# Side-chain swaps in a minibinder for a phage gp6-like head-tail connector protein

The binder covered a mostly helical surface of the phage gp6-like head-tail connector protein. Aromatic, leucine and proline side chains made much of this site nonpolar, while a short strand and several acidic residues offered polar partners.

Target sequence: MGMTSLSNVKTQLRLEEDFTEHDDFIESLIDAAQRSIERTYYCVLVDSQEALEKLPEGVRGFLIEPDTQLAARMMVAQWYLNPKGTSPDGDTPAQLGVEYLLFPLMEHTV

Starting binder, 78 residues: PHFKKPTVEALAEAFRQAWREIKEAGGSHKDFVKRFFKIFREFRRQALARGLSPEEAVRIMRRAAAITFAEYLEEAAQ

Modelled complex:
């Protein structure tokens, strides 16, 4: 129910499926990734074409696709493996990948 | 860069060329990020000037980014 599945994130983190001790935390990170993208890019991410069509006029909606799913998994992995926060080490390959995948969603006003 | 046609292929090739140039020059990830953002902004400007809708431009940008980033990841895994 979100940008990506708990199972996909656990696979990327090399966690066994039956290791469930951090599941709630990881789910919260998945939700945080979606909210972070939506806040940063002034948009609403939806998981179906039907939901996209129901958004009010003027709302910038984008369909969740493999590009945003990959970005979310990378964000979650960064936070999970580096719990001291997201001090921008913005030159890392992981951060480059997140920005690279999400830049097309940016609102271009200036 | 100048885009003869605002297509996925043209944008993807611009990203590939930029990556090759930065690697050959010994550039940093910071140089790479700056170049990619500049390419994105210029592509969007040219696409809109030629009559593509913002939605069409975004679809092309998303696809080109996904293709070239997948190629970048495969190369880095070597």
């Amino acid at each position: 129910m979100g940008m990506t599945s708990l199972s996909n994130v656990k696979t990327q983190l090399r966690l066994e499926e039956d290791f469930t001790e951090h599941d709630d935390f990881i789910e919260s990170l998945i939700d945080a990734a979606q909210r972070s993208i939506e806040r940063t890019y002034y948009c609403v991410l939806v998981d179906s074409q039907e939901a996209l069509e129901k958004l009010p006029e003027g709302v910038r909606g984008f369909l969740i696709e493999p590009d945003t799913q990959l970005a979310a998994r990378m964000m979650v992995a960064q936070w999970y493996l580096n719990p001291k926060g997201t001090s921008p080490d913005g030159d890392t390959p992981a951060q480059l990948g997140v920005e690279y995948l999400l830049f097309p969603l940016m609102e271009h006003t200036v | 860069p100048h885009f003869k046609k605002p297509t996925v292929e043209a944008l993807a090739e611009a990203f590939r060329q930029a990556w090759r140039e930065i690697k050959e020059a010994g550039g940093s990830h910071k140089d790479f990020v700056k170049r990619f953002f500049k390419i994105f902004r210029e592509f969007r400007r040219q696409a809109l000037a030629r009559g593509l809708s913002p939605e069409e431009a975004v679809r092309i940008m998303r696809r080109a980014a996904a293709i070239t980033f997948a190629e970048y990841l495969e190369e880095a895994a070597q």

The binder engaged the site mainly through helices 2 and 3. Helix 2 ran from target D91 past L96, Y100, F103 and P104 to H108. Helix 3 also met target Y100 and P104, and reached target F62, L63, D67, L70 and M74.

All structures and effects on binding were computed, not measured. Each swap was made in the working design, the best variant up to that point, and compared with it.

## 1. A65R

Predicted affinity was far lower with A65R, and the swap was dropped. The small alanine on binder helix 3 had rested against target Y100, whereas the arginine variant could not be placed reliably. A long, charged side chain probably did not fit so close to the aromatic ring.

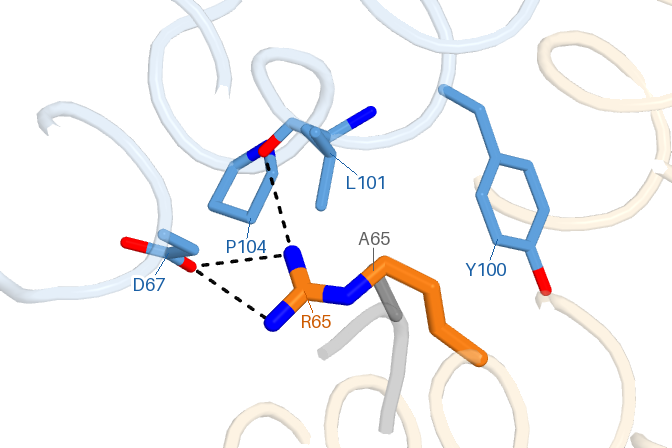
Binder swap A65R, with the old side chain in gray, the new one in orange, and target D67, Y100, L101 and P104 in blue. In every panel, a dashed line is a polar contact in that particular model; only those that persist from model to model count as bonds in the text.

## 2. R62Y

R62Y made the modelled interaction much weaker and was not kept. On binder helix 3, R62 had formed a salt bridge with target D67, hydrogen-bonded to the backbone of target L63, and lain against target E65, P104 and L105. No dependable binding arrangement emerged with tyrosine, whose neutral ring presumably could not replace arginine's polar interactions.

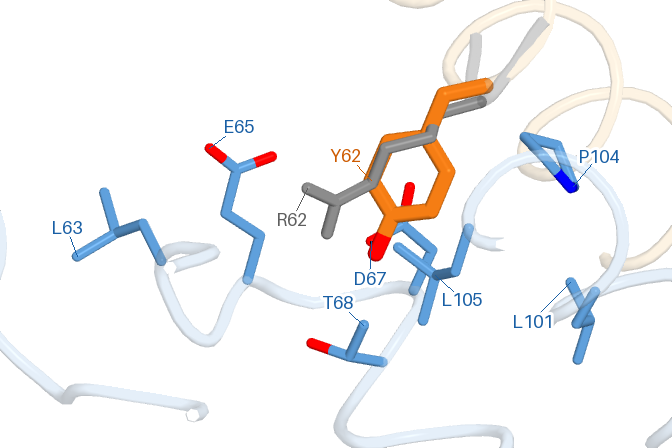
Binder swap R62Y beside target L63, E65, D67, P104 and L105.

## 3. R62K

With R62K, predicted affinity fell steeply, so arginine stayed. Lysine preserved the positive charge that had paired with target D67, yet the binder's placement became uncertain. Charge alone therefore seemed insufficient: arginine's broad guanidinium group may be needed to reach target D67 and the L63 backbone together.

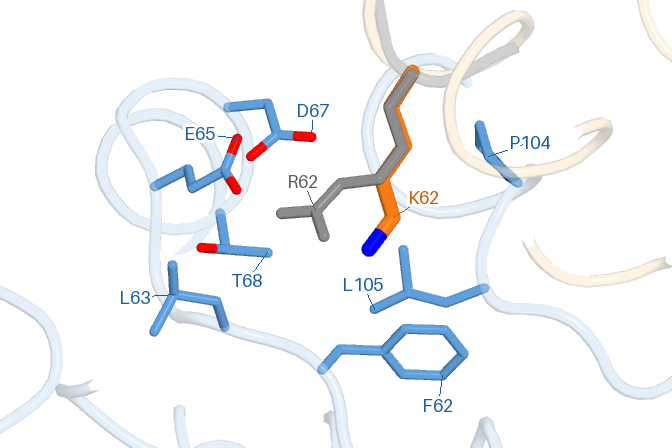
R62K laid onto the earlier design's pose, with target F62, L63, E65 and D67.

## 4. R62V

The R62V design had a far weaker modelled interaction and was set aside. It yielded no well-defined complex. Valine is short and nonpolar, so it could not reproduce arginine's bonds to target D67 and L63, and it probably had less reach toward target P104 and L105.

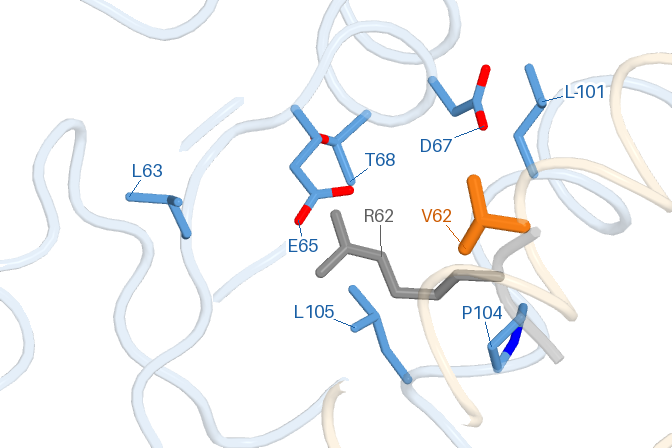
Binder swap R62V near target L63, D67, P104 and L105.

## 5. V58G

V58G sharply lowered predicted affinity, and valine was retained. This helix 3 residue had made a nonpolar contact with F62 on the target's strand, and with glycine the binding geometry was unresolved. Glycine both removes the side chain and tends to destabilize helices, and either effect could have contributed.

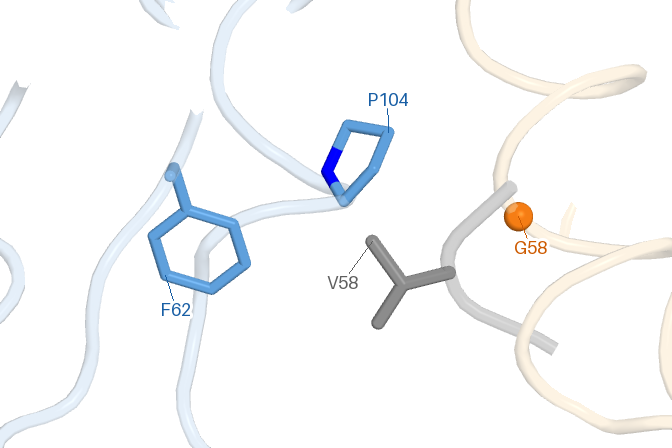
Binder swap V58G with target F62 and P104.

## 6. R41V

Predicted affinity was about the same after R41V, and the working design did not change. Neither arginine nor valine at this helix 2 position touched the target consistently. Binder F32 gained a contact with target Y100, without evident benefit.

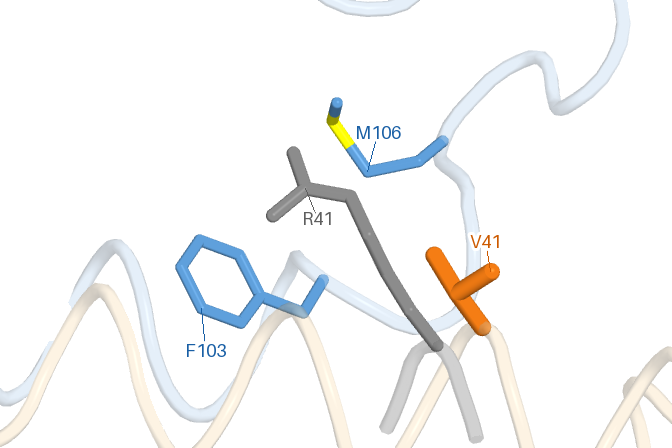
Binder swap R41V alongside target F103 and M106.

## 7. R62L

The modelled interaction became much weaker with R62L, which was discarded. The variant had no trustworthy position on the target. Leucine might suit the nonpolar target residues P104 and L105, but it offers nothing to target D67 or the L63 backbone, suggesting that hydrophobic contact was not enough here.

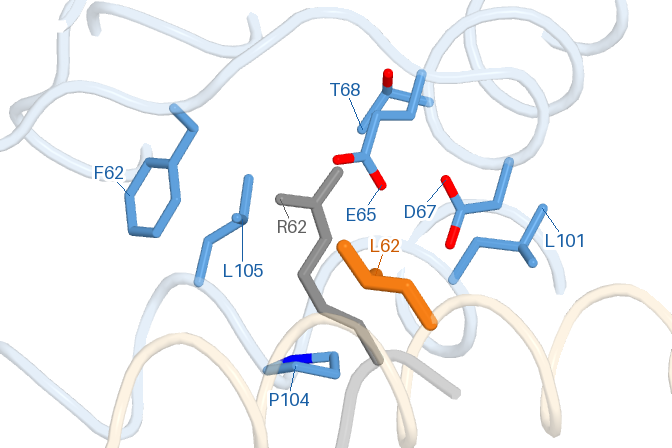
Binder swap R62L among target F62, D67, L101, P104 and L105.

## 8. R62I

R62I gave far lower predicted affinity and was not carried forward. The complex was too uncertain for new contacts to be assigned. Isoleucine is larger than valine but equally unable to form arginine's salt bridge to target D67 or its hydrogen bond to target L63, which likely accounted for the loss.

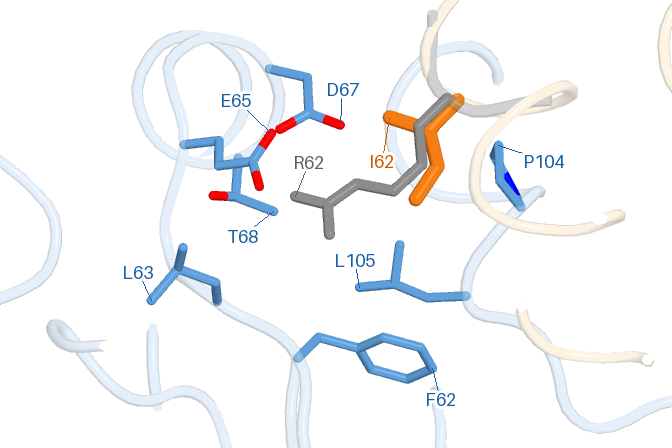
R62I superimposed on the earlier design's pose, with target L63, D67, P104 and L105.

## 9. R62M

R62M greatly weakened the modelled interaction, leaving the working design as it was. Methionine approximates the long, flexible stem of arginine that had lain along target P104 and L105, yet it produced no convincing bound arrangement. This again pointed to a need for arginine's charged, hydrogen-bonding tip.

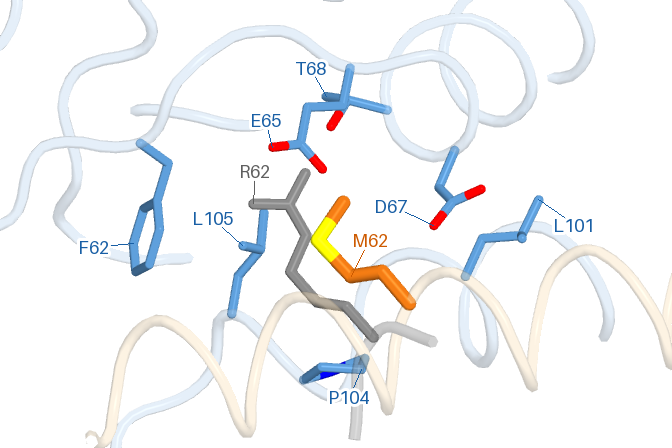
Binder swap R62M next to target E65, D67, P104 and L105.

## 10. H2N

H2N left predicted affinity essentially unchanged and was not adopted. The position lay in a loop at the binder's N-terminus, where neither histidine nor asparagine made a lasting contact with the target.

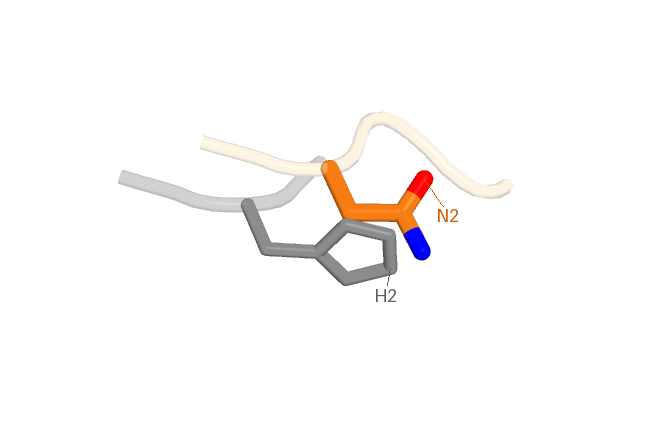
Binder swap H2N, with no target residue close enough to be drawn.

## 11. H29L

Predicted affinity was higher with H29L, and this variant became the working design. On binder helix 2, histidine had touched D91 in a target loop, whereas leucine lay against target P93 and L96. Its aliphatic side chain probably suited these nonpolar residues, extending the hydrophobic contact along the target helix.

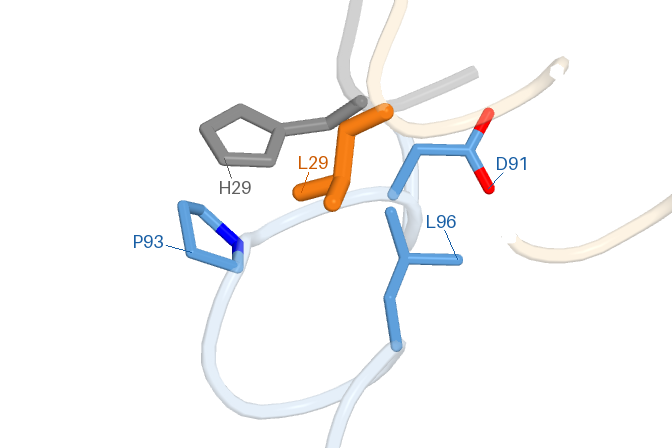
Binder swap H29L with target D91, P93 and L96.

## 12. R62D

R62D made the modelled interaction far weaker and was rejected. In the working design, binder R62 still bonded to target D67 and the L63 backbone and touched target P104 and L105. The aspartate variant had no clear binding mode. Its short, negative side chain could not replace those bonds and may also have repelled target D67.

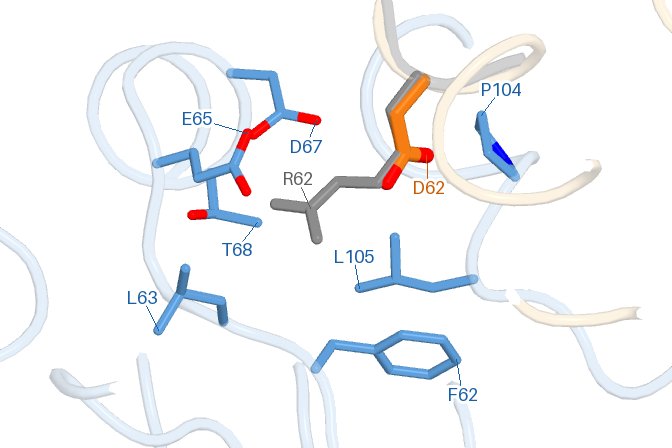
R62D overlaid on the earlier design's pose, with target L63, E65 and D67.

## 13. R62Y

Made this time alongside H29L, R62Y again lowered predicted affinity by a wide margin, and arginine was kept. The arrangement in which binder R62 linked target L63 and D67 gave way to an ill-defined complex. The leucine on binder helix 2 evidently could not compensate.

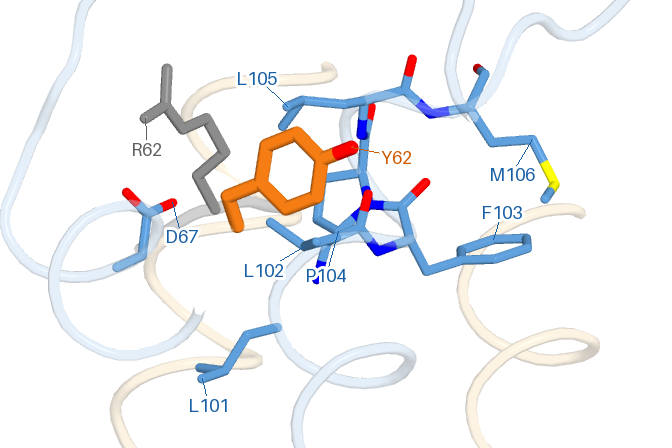
R62Y placed on the earlier design's pose, with target D67, L101, P104 and L105.

## 14. F40R

The F40R design showed much lower predicted affinity and was dropped. F40 on binder helix 2 had rested against target F103 and P104, while the arginine variant could not be positioned with any certainty. Burying a charge against this nonpolar patch would be costly, a plausible reason for the result.

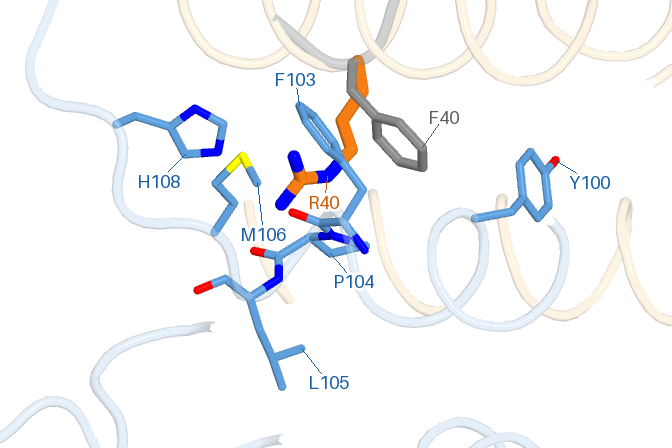
F40R laid onto the earlier design's pose, with target Y100, F103, P104 and H108.

## 15. F69M

The modelled interaction was weaker with F69M, so phenylalanine remained. From binder helix 3, F69 had contacted target L70, M74, G97, Y100 and L101. Methionine kept target G97, Y100 and L101 but lost L70 and M74, and the salt bridge between binder K30 and target D91 also disappeared. The broad ring probably spanned this hydrophobic surface better than a slender chain could.

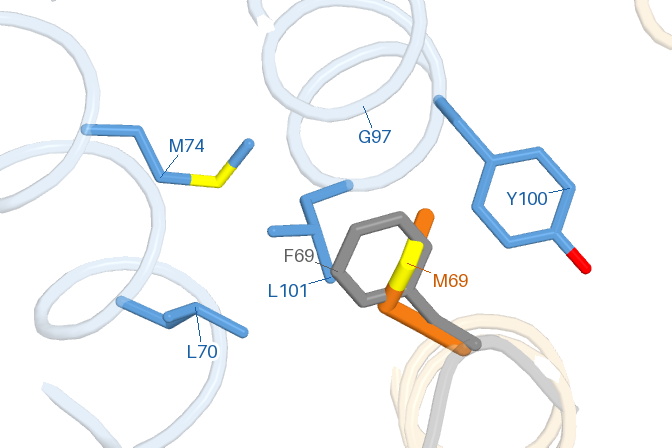
Binder swap F69M among target L70, M74, G97, Y100 and L101.

## 16. F15K

F15K raised predicted affinity and joined H29L in the working design. At this position on binder helix 1, phenylalanine had only grazed target Y100, and lysine did the same. The contacts did not explain the gain.

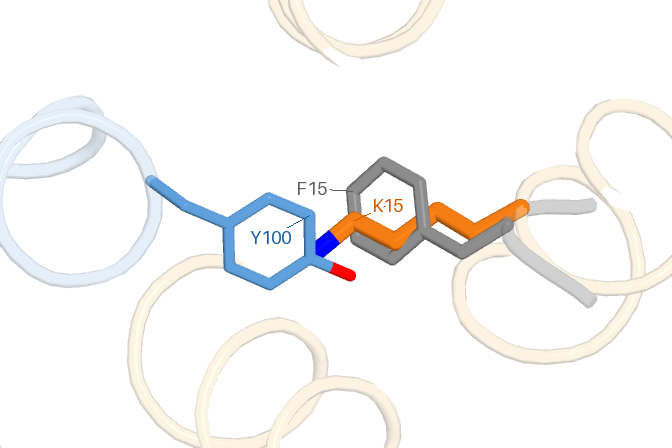
Binder swap F15K near target Y100.

## 17. F40M

With F40M, the modelled interaction became much stronger, and the swap was carried forward with H29L and F15K. Methionine met target F103 and P104, just as phenylalanine had. Elsewhere, binder F37 and A65 gained contacts with target Y100, and binder Y72 formed a hydrogen bond to the backbone of target P93. A slimmer, more flexible nonpolar side chain may have let both interface helices settle more closely onto the target.

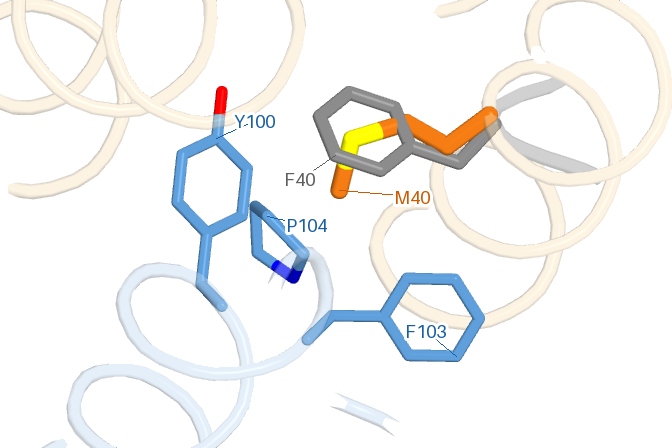
Binder swap F40M beside target Y100, F103 and P104.

## 18. F69M

Repeated in the updated working design, F69M lowered predicted affinity and was not kept. Methionine now reached target L70 as well as G97, Y100 and L101, but still missed M74. Binder R62 and A66 gained side-chain contact with target D67, and binder L73 with target L70.

Against these gains, binder F37 lost target Y100, and binder Y72 lost both its hydrogen bond to target P93 and its contact with target L96. The loss of target M74 was common to both F69M designs, consistent with the ring covering this surface more fully.

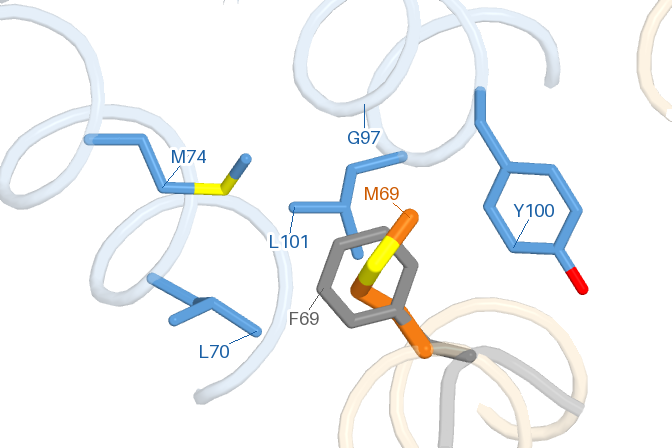
Binder swap F69M with target L70, M74, G97, Y100 and L101.

## 19. M40Y

Predicted affinity was far lower after M40Y, and methionine was retained. Tyrosine still touched target F103 and P104, but the surrounding interface shifted. Binder F36, F37 and A65 gained contacts with target F103, M106 and P104, respectively, while binder L29, V33 and F37 lost those with target P93, L96 and E99. The rigid, hydroxyl-bearing ring may have tilted helix 2, lifting its N-terminal end off the target.

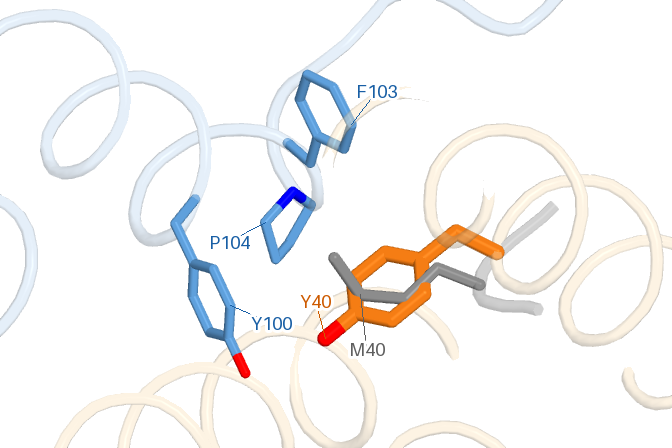
Binder swap M40Y next to target Y100, F103 and P104.

## The final design and what the target favors

The best variant was design 17, which carried F15K, H29L and F40M and had far higher predicted affinity than the starting binder.

Final sequence: PHFKKPTVEALAEAKRQAWREIKEAGGSLKDFVKRFFKIMREFRRQALARGLSPEEAVRIMRRAAAITFAEYLEEAAQ

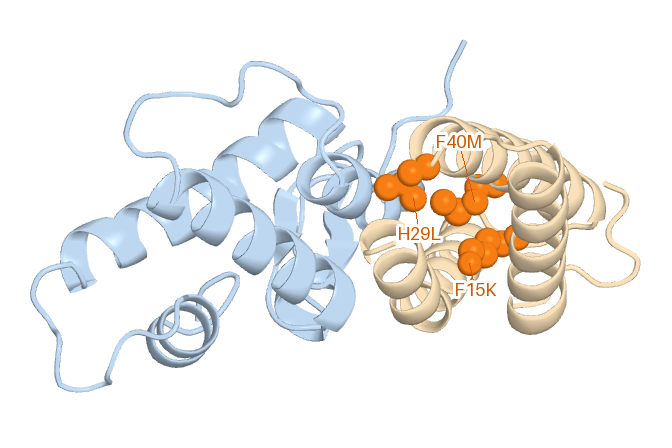
The whole final complex, with the target in pale blue, the binder in pale orange, and side chains that differ from the start as orange spheres.

The modelled interface centered on target Y100, which was surrounded by binder K15, F32, F36, F37, A65, F69 and Y72 and hydrogen-bonded to binder T68. Other polar links joined binder K30 to target D91, and binder Y72 to the backbone of target P93 and G97. Many of these binder residues were never swapped, so their individual importance remained untested.

On binder helix 3, the predictions strongly favored arginine at position 62, where it engaged target D67 and the L63 backbone while lying against P104 and L105. No replacement tried came close, including lysine. They also favored phenylalanine over methionine at binder position 69, spanning the target surface from L70 and M74 to Y100 and L101. Valine at binder position 58, against target F62, was preferred to glycine, and a small alanine at binder position 65 was preferred to arginine.

On binder helix 2, the predictions favored nonpolar, nonaromatic side chains at positions 29 and 40: leucine against target P93 and L96, and methionine against target F103 and P104. Lysine was preferred to phenylalanine at binder position 15 for no clear reason, and the swaps at binder positions 2 and 41 made little difference.

Overall, the predictions favored a well-fitted hydrophobic face with a specific arginine anchor. They argued against replacing that arginine, trimming the side chains at binder positions 58 and 69, or putting bulky polar or charged groups at binder positions 40 and 65.